The target is a PIN domain-containing protein from Actinomycetes.

Target sequence: MPEPLVYVDSDIFLNVIKKEKGLWPNSYKVLRAAYRGDIQIVASTLLLVELNGRKGDVDASERDRIVEEYLERLEIQWVEVDLLVAREVRQLADKYKLRGPDATHLATAVRTKADYFFSRDKAFPYGTTVGITHVTNPREVWDPTTDDAEIDVQAAAEVGPA

Starting nanobody, numbered sequentially along its chain: EVQLVESGGGLVKPGGSLRLSCAASGFTLSRVTMFWFRQAPGKEREFVSAIEIFEIILYADSVKGRFTISRDNAKNSLYLQMNSLRAEDTAVYYCVTLPYRRRSKNVYWGQGTLVTVSS

Predicted starting complex, target first:
């Protein structure tokens, strides 16, 4: 059974990296599901620009860890912003009143036929399907394995030493 | 193949400290979730602490504020600093790693190291 293809924007990563109260646990469930192989994350290469250049709350050492270690562990499917993506960006920006970067993320998700698009930005058309991509907010609906942290603890406890 | 070798256990007086180590081989420790579990004689295994990806750290309520989990990526090793030890901390302590990210359910446990807290 193929794992769901899930598009995640930069705010989901930043919630976890910065341990933002009230936000990081649900955002972490998405990233952890990818780590466990329960989902496959797809992301635009624009994400790298957003994590490295536009978020003044992340210090240099955390930024280096994001680029070199944490993102690699998730085995993200990277998609470049090419001409085909750029053409769809214009259409989606007009239709959903999105700024260019936001529309780039959504266009990338739609073109890669992601099953879900997860973002906390209220500008996105939550509860709708664009192409086959269901646009949703992880705070409200994402729990594909019930609470991945509790599941991991329980699974380890059940196996025990050989 | 995955191997986990714990060390650093021993006899310590109440209020004392110990530092447990877990040397990992066969995988990159920083890429997986790592746990400390313990088991006292005649009791069930008990979660102690975890360090997960993105440096998310968890502790059992019974050890919060006294125990600190950490790792050293260069040495591929996991640590548990145990301070203010109590008699109820007496147990065999295990280093545990959780499933590989491709939906693997392989959970690996080390051999354990005995910690005895006694006057």

Every structure and binding effect described here is predicted by computation rather than measured.

## Design 1

Q: What follows from changing V to A at position 32, in the binder's CDR1 loop?

A: The calculation is essentially indifferent, so the starting sequence remains the template, the best design so far and the basis for further edits. Neither version has a reliable placement on the target, leaving no contacts to compare.

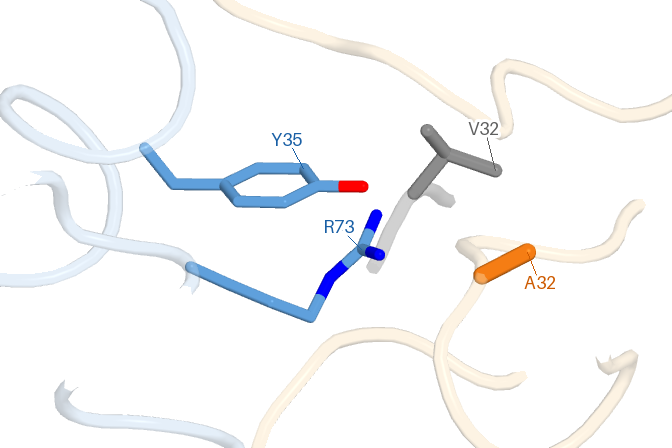
V to A at position 32 near target Y35 and R73, with the old side chain gray, the new one orange and target residues blue. Throughout, dashed lines are the polar contacts of just the one model drawn; some don't hold up in repeat predictions, and the text doesn't count them.

## Design 2

Q: How does the binder fare with R to K at position 31 and F to Y at 35 (CDR1), I to L at 56 (CDR2), and R to T at 102 (CDR3)?

A: This design is favored by the calculation and becomes the template. A well-defined complex now appears. Binder K31 lies against target R73 and makes a backbone hydrogen bond to it, despite their like charges. Binder Y35 meets target V153, binder L56 rests on target K19 and W24, and binder T102 grazes target R36. Removing a positive charge near that arginine may ease repulsion, but no single edit can be credited.

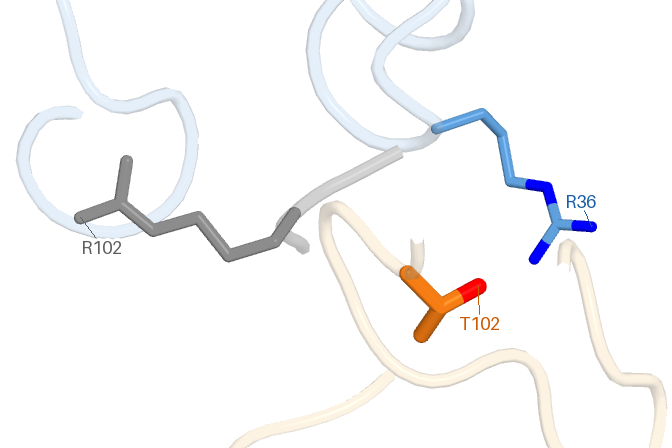
R to T at position 102 beside target R36, with the old binder laid onto the new pose.

## Design 3

Q: What about S to N at position 30 (CDR1), E to D at 55 and L to N at 56 (CDR2), and R to L at 101 (CDR3)?

A: The calculation disfavors the set, and the template stays. The variant has no dependable pose. In the template, binder R101 forms salt bridges with target E3 and E75 and hydrogen bonds to target Q40 and the backbone of A34 and I39, which a leucine side chain cannot do. Binder E55 hydrogen bonds to target Y70, binder L56 supplies nonpolar packing, and binder S30 skims target Y70 and R73. Disturbing any of these could contribute.

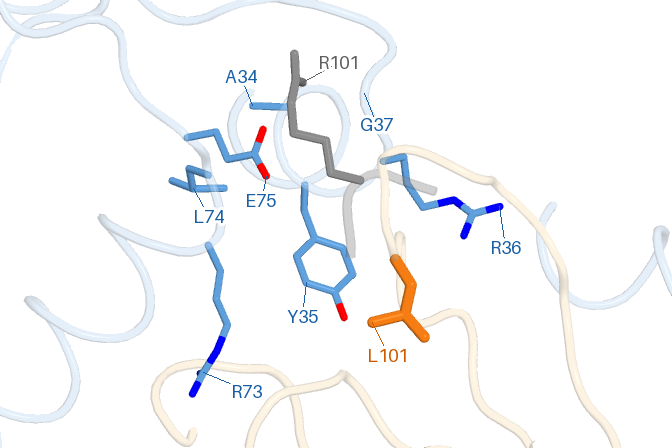
R to L at position 101, laid onto the template's pose, among target A34 to G37 and R73 to E75.

## Design 4

Q: Suppose CDR1 takes K to R at position 31 and Y to F at 35, while CDR3 takes T to R at 102 and N to T at 106. What happens?

A: The combination is disfavored and set aside. Three edits restore starting residues, and the binder again lacks a clear placement. In the template, binder K31 sits by target R73, binder T102 and N106 brush target R36, and binder Y35 contacts target V153. Placing arginines beside target arginines may be costly, though the edits are not separated.

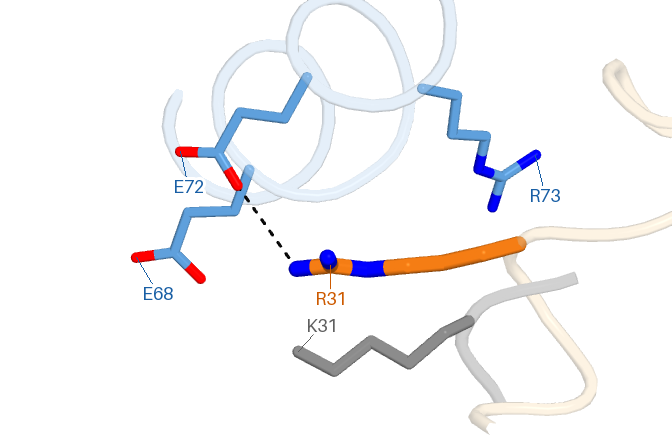
K to R at position 31, with target E68, E72 and R73.

## Design 5

Q: What is the effect of L to E at position 58 (CDR2) with R to V at 101 (CDR3)?

A: The calculation strongly disfavors the pair, so neither is kept. No trustworthy complex remains. Binder L58 lies on target W24 in the template, and a charged glutamate probably suits that aromatic surface poorly. Valine also cannot reproduce the salt bridges of binder R101. Either loss, or both, could be responsible.

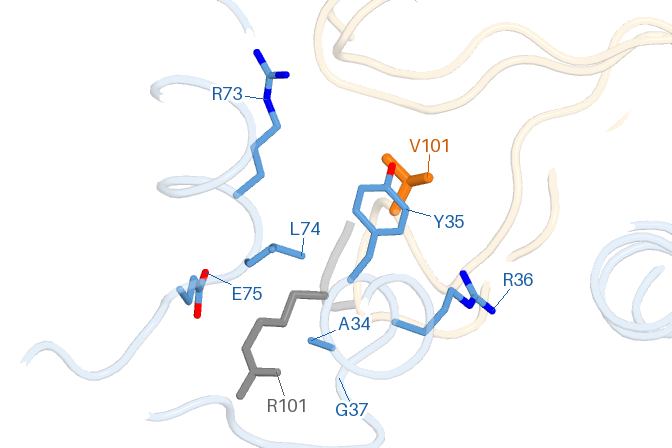
R to V at position 101, laid onto the template's pose, with target A34 to G37 and R73 to E75.

## Design 6

Q: How do V to T at position 32 (CDR1) and L to I at 98 (CDR3) compare with the template?

A: They are neither favored nor disfavored, and the template is unchanged. Binder residue 32 still grazes target Y35, while losing a faint contact with target Y70. Binder residue 98 keeps its backbone hydrogen bond to target Y35 and moves its packing from target R36 to that tyrosine. Binder S30 gains a backbone hydrogen bond to target R73. These similarly sized side chains seem to rearrange contacts with little net effect.

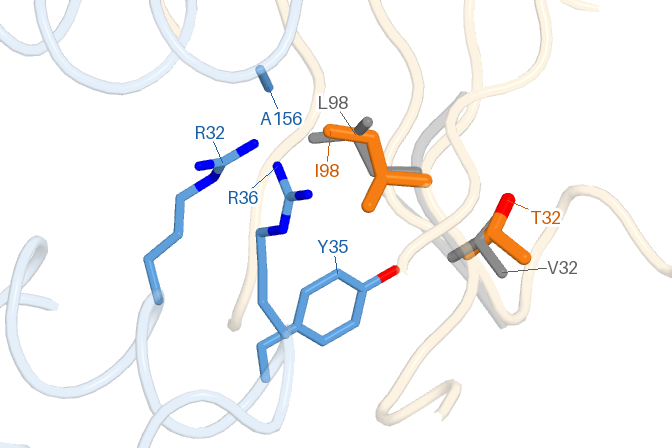
L to I at position 98 and V to T at 32, with target R32, Y35, R36 and A156.

## Design 7

Q: What comes of E to G at position 55 (CDR2) with R to K at 101 (CDR3)?

A: This design is disfavored by the calculation and dropped. Its placement becomes uncertain. Glycine removes the side chain with which binder E55 reaches target I66 and Y70. Lysine preserves the charge of binder R101 but lacks its branched hydrogen-bonding group. Charge alone may be insufficient there, although the glycine could equally explain the result.

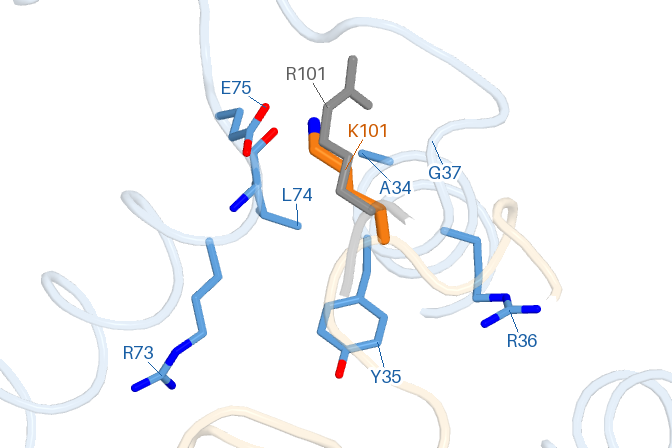
R to K at position 101, laid onto the template's pose, near target A34 to G37 and R73 to E75.

## Design 8

Q: What does F to V at position 54, in CDR2, do on its own?

A: It is heavily disfavored, and the template keeps its phenylalanine. Binder F54 nestles among target F13, V16, I17, L31, V67, Y70 and L74, a largely hydrophobic cluster. With valine, no convincing pose is found. The smaller side chain probably cannot fill this space, suggesting that the ring anchors the interface.

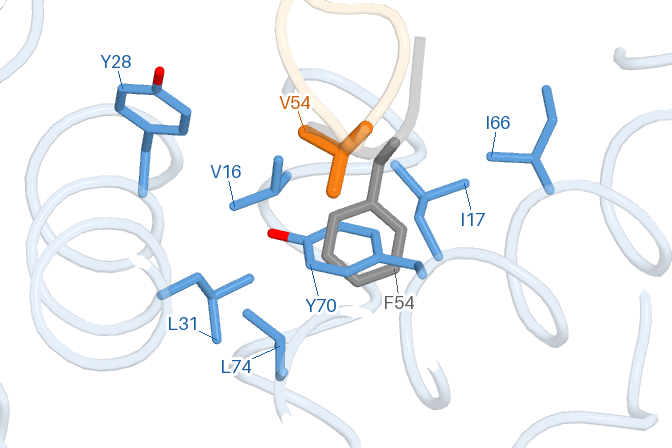
F to V at position 54, among target V16, I17, Y28, L31, I66, Y70 and L74.

## Design 9

Q: What results from Y to F at position 35 (CDR1) with K to P at 105 (CDR3)?

A: The calculation disfavors this by a wide margin, leaving the template in place. The modelled complex loses definition. In the template, binder K105 has a salt bridge with target D38 and a backbone hydrogen bond to target R36. Proline removes the charge and constrains the backbone, whereas the other edit only removes a hydroxyl from the ring against target V153. Proline is the likelier cause, though it is not tested alone.

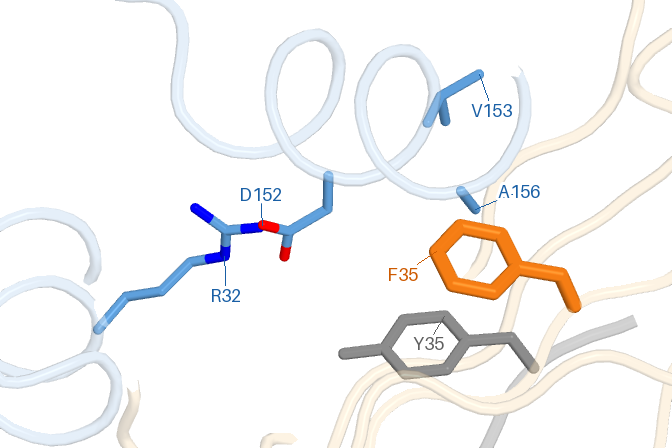
Y to F at position 35, with target R32, D152, V153 and A156.

## Design 10

Q: How does P to T at position 99, in CDR3, turn out?

A: The edit is favored and enters the template. Local contacts explain little: proline skims target Y35 and R36, and threonine skims only the former. The whole binder shifts, however. Its framework R45 gains packing against target G160 and P161. Binder I53 exchanges contacts with target Y28 and L31 for a backbone hydrogen bond to target R73, and binder T33 stops packing against target Y35. Releasing proline's constraint may permit this new seating.

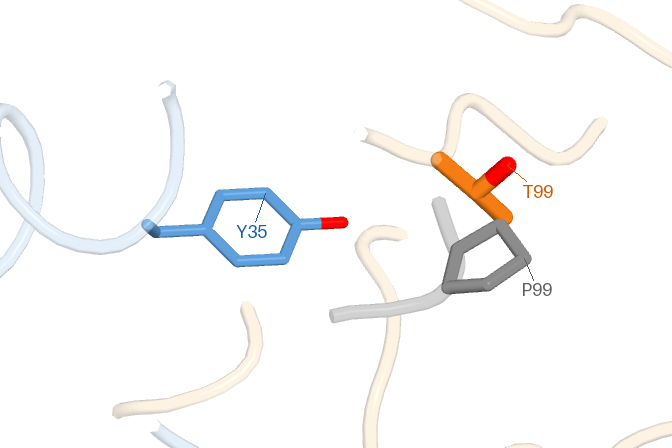
P to T at position 99, beside target Y35.

## Design 11

Q: Consider K to S at position 31 (CDR1), L to G at 56 (CDR2), and T to R at 99 and N to T at 106 (CDR3). What is the outcome?

A: All four are discarded, as the design is strongly disfavored. It cannot be placed reliably. In the template, binder L56 leans on target Y28, binder K31 and T99 make only glancing contacts, including with target Y35, and binder N106 has no consistent partner. Losing the leucine's packing or introducing a bulky arginine could matter, but the cause is unresolved.

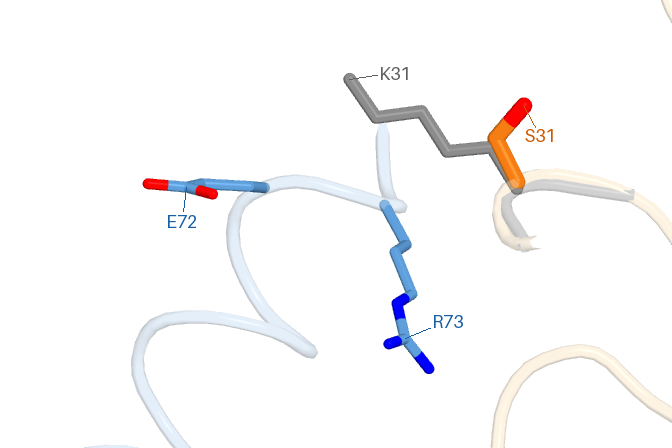
K to S at position 31, laid onto the template's pose, near target E72 and R73.

## Design 12

Q: What happens with T to V at position 33 (CDR1) and R to K at 103 (CDR3)?

A: The calculation sharply disfavors them, and the template stands. Binder residue 33 trades a backbone hydrogen bond to target Y35 for packing, while residue 103 retains its salt bridge with target E3. Target R73 loses its salt bridge with binder E55 and its backbone hydrogen bond with binder I53, but gains one with binder S30. Binder I53 also picks up target Y28 and R32. The lost polar contacts may contribute, yet these mixed changes do not readily explain so large an effect.

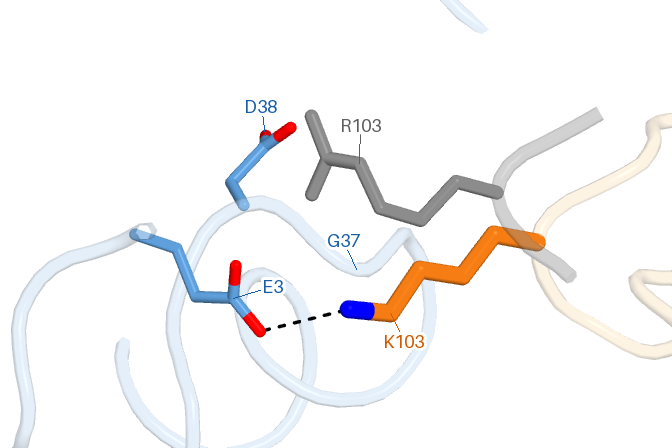
R to K at position 103, with target E3, G37 and D38.

## Design 13

Q: How does Y to F at position 35, in CDR1, fare alone?

A: Favored by the calculation, it is carried forward. The tyrosine contacts only target V153, whereas phenylalanine lies against target D152, V153 and A156. Binder T33 also gains packing with target Y35, and binder E55 with target Y70. Without its hydroxyl, the ring may fit this helical surface more closely. This points toward the accompanying edits in designs 4 and 9, although the template has since changed.

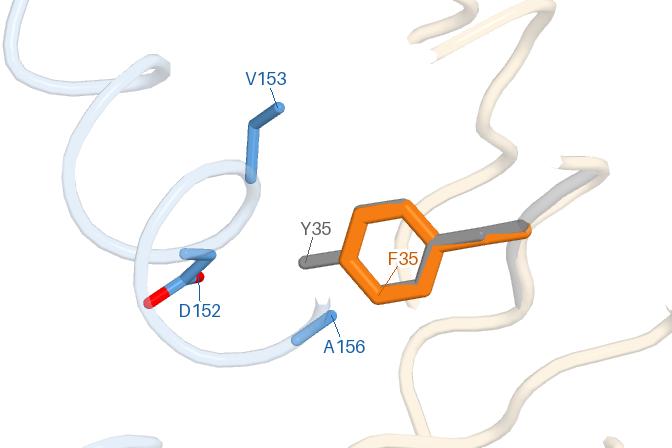
Y to F at position 35, beside target D152, V153 and A156.

## Design 14

Q: What about V to A at position 32 (CDR1) together with I to V at 53 (CDR2)?

A: The calculation favors the pair, making this the new template. Binder A32 grazes target Y35 just as valine does. Binder V53 keeps the isoleucine's contact with target Y35 and backbone hydrogen bond to target R73, and now also packs against that arginine. Binder F54 gains contact with both target residues. Target Y35 acquires a backbone hydrogen bond with binder K31, while losing those with binder T33 and L98 and its packing with T33. Smaller side chains may let the loops settle closer. The alanine is neutral in design 1, but that different template cannot tell us which edit matters here.

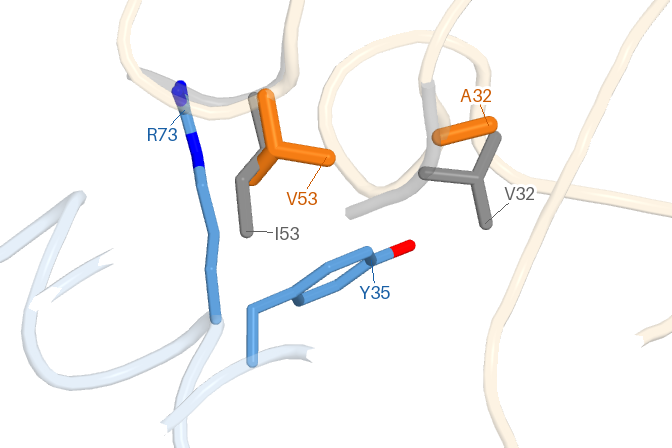
I to V at position 53 and V to A at 32, with target Y35 and R73.

## Design 15

Q: CDR2 takes E to Y at position 52, V to L at 53 and L to H at 56, and CDR3 takes Y to F at 100. What follows?

A: The design is strongly disfavored and not retained. No credible pose survives. In the template, binder E52 forms a salt bridge with target R32 and a hydrogen bond to target Y28, while binder Y100 hydrogen bonds to target D152. The edits remove the glutamate's charge and the tyrosine's hydroxyl. They also enlarge binder V53 beside target Y35 and R73, and put a more polar residue against target W24 and Y28. Several penalties may combine.

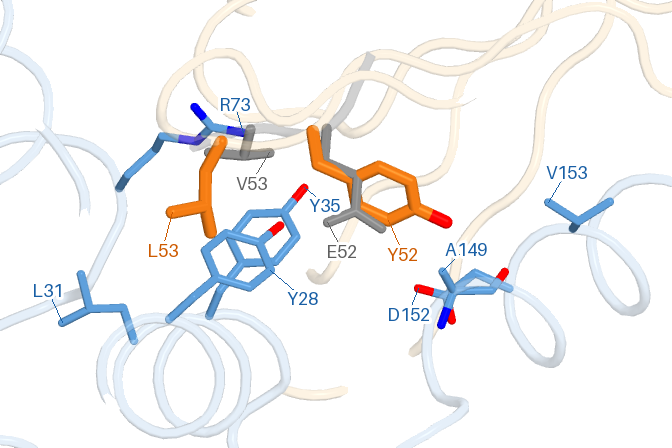
E to Y at position 52 and V to L at 53, with target Y28, L31, Y35, R73, A149, D152 and V153.

## Design 16

Q: What is the effect of T to Y at position 99, in CDR3?

A: The calculation shows no real preference, so threonine stays. Either residue only brushes target Y35, suggesting that the ring finds little extra to hold. Binder E52 is no longer close to the like charge of target D152, but this brings no evident benefit.

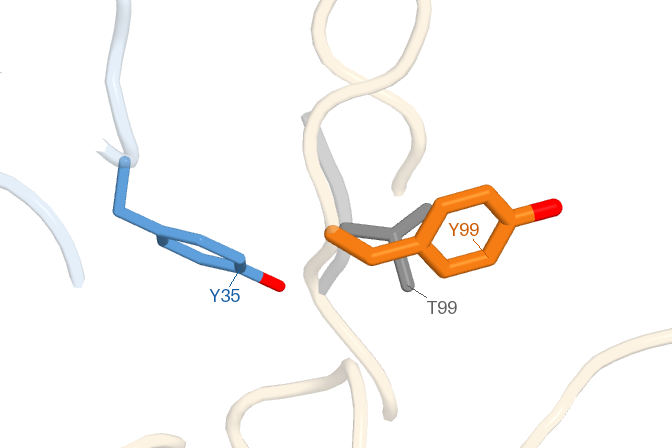
T to Y at position 99, beside target Y35.

## What the target wants

Design 14 is the best overall and is strongly favored over the start. It carries R to K at position 31, V to A at 32, I to V at 53, I to L at 56, P to T at 99 and R to T at 102.

Final sequence: EVQLVESGGGLVKPGGSLRLSCAASGFTLSKATMFWFRQAPGKEREFVSAIEVFELILYADSVKGRFTISRDNAKNSLYLQMNSLRAEDTAVYYCVTLTYRTRSKNVYWGQGTLVTVSS

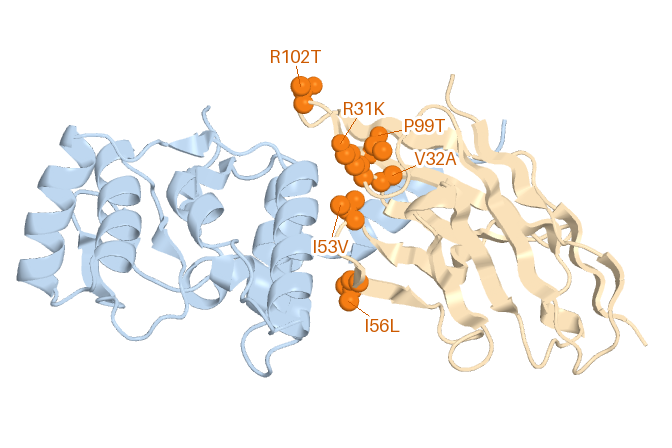
The whole final complex, with the target pale blue, the binder pale orange and side chains that differ from the start as orange spheres.

The predictions favor a hydrophobic CDR2 bordered by acidic residues. The clearest preference is for the aromatic ring of binder F54, which ends up among target Y28, L31, Y35, Y70, R73 and L74. Compact binder V53 sits beside it, and binder L56 covers target W24 and Y28. Binder E52 and E55 pair with target R32 and R73, respectively.

Along the target's stretch from D152 to P161, the predictions favor phenylalanine over tyrosine at binder position 35. Framework F37, R45, F47, Y94 and W109 also contact this stretch, though none is varied. In CDR3, binder Y100 offers a hydrogen bond to target D152, and binder R103 a salt bridge to target D38. Binder position 99 does better with threonine than proline and also tolerates tyrosine.

The predictions argue most directly against shrinking binder F54 to valine. Evidence from combined edits also cautions against polar residues or glycine at binder position 56, proline at 105, stripping the charges at 52 and 55, and pairing valine at 33 with lysine at 103. Every design replacing binder R101 is disfavored too, although that edit is never isolated and the residue is not among the final interface contacts.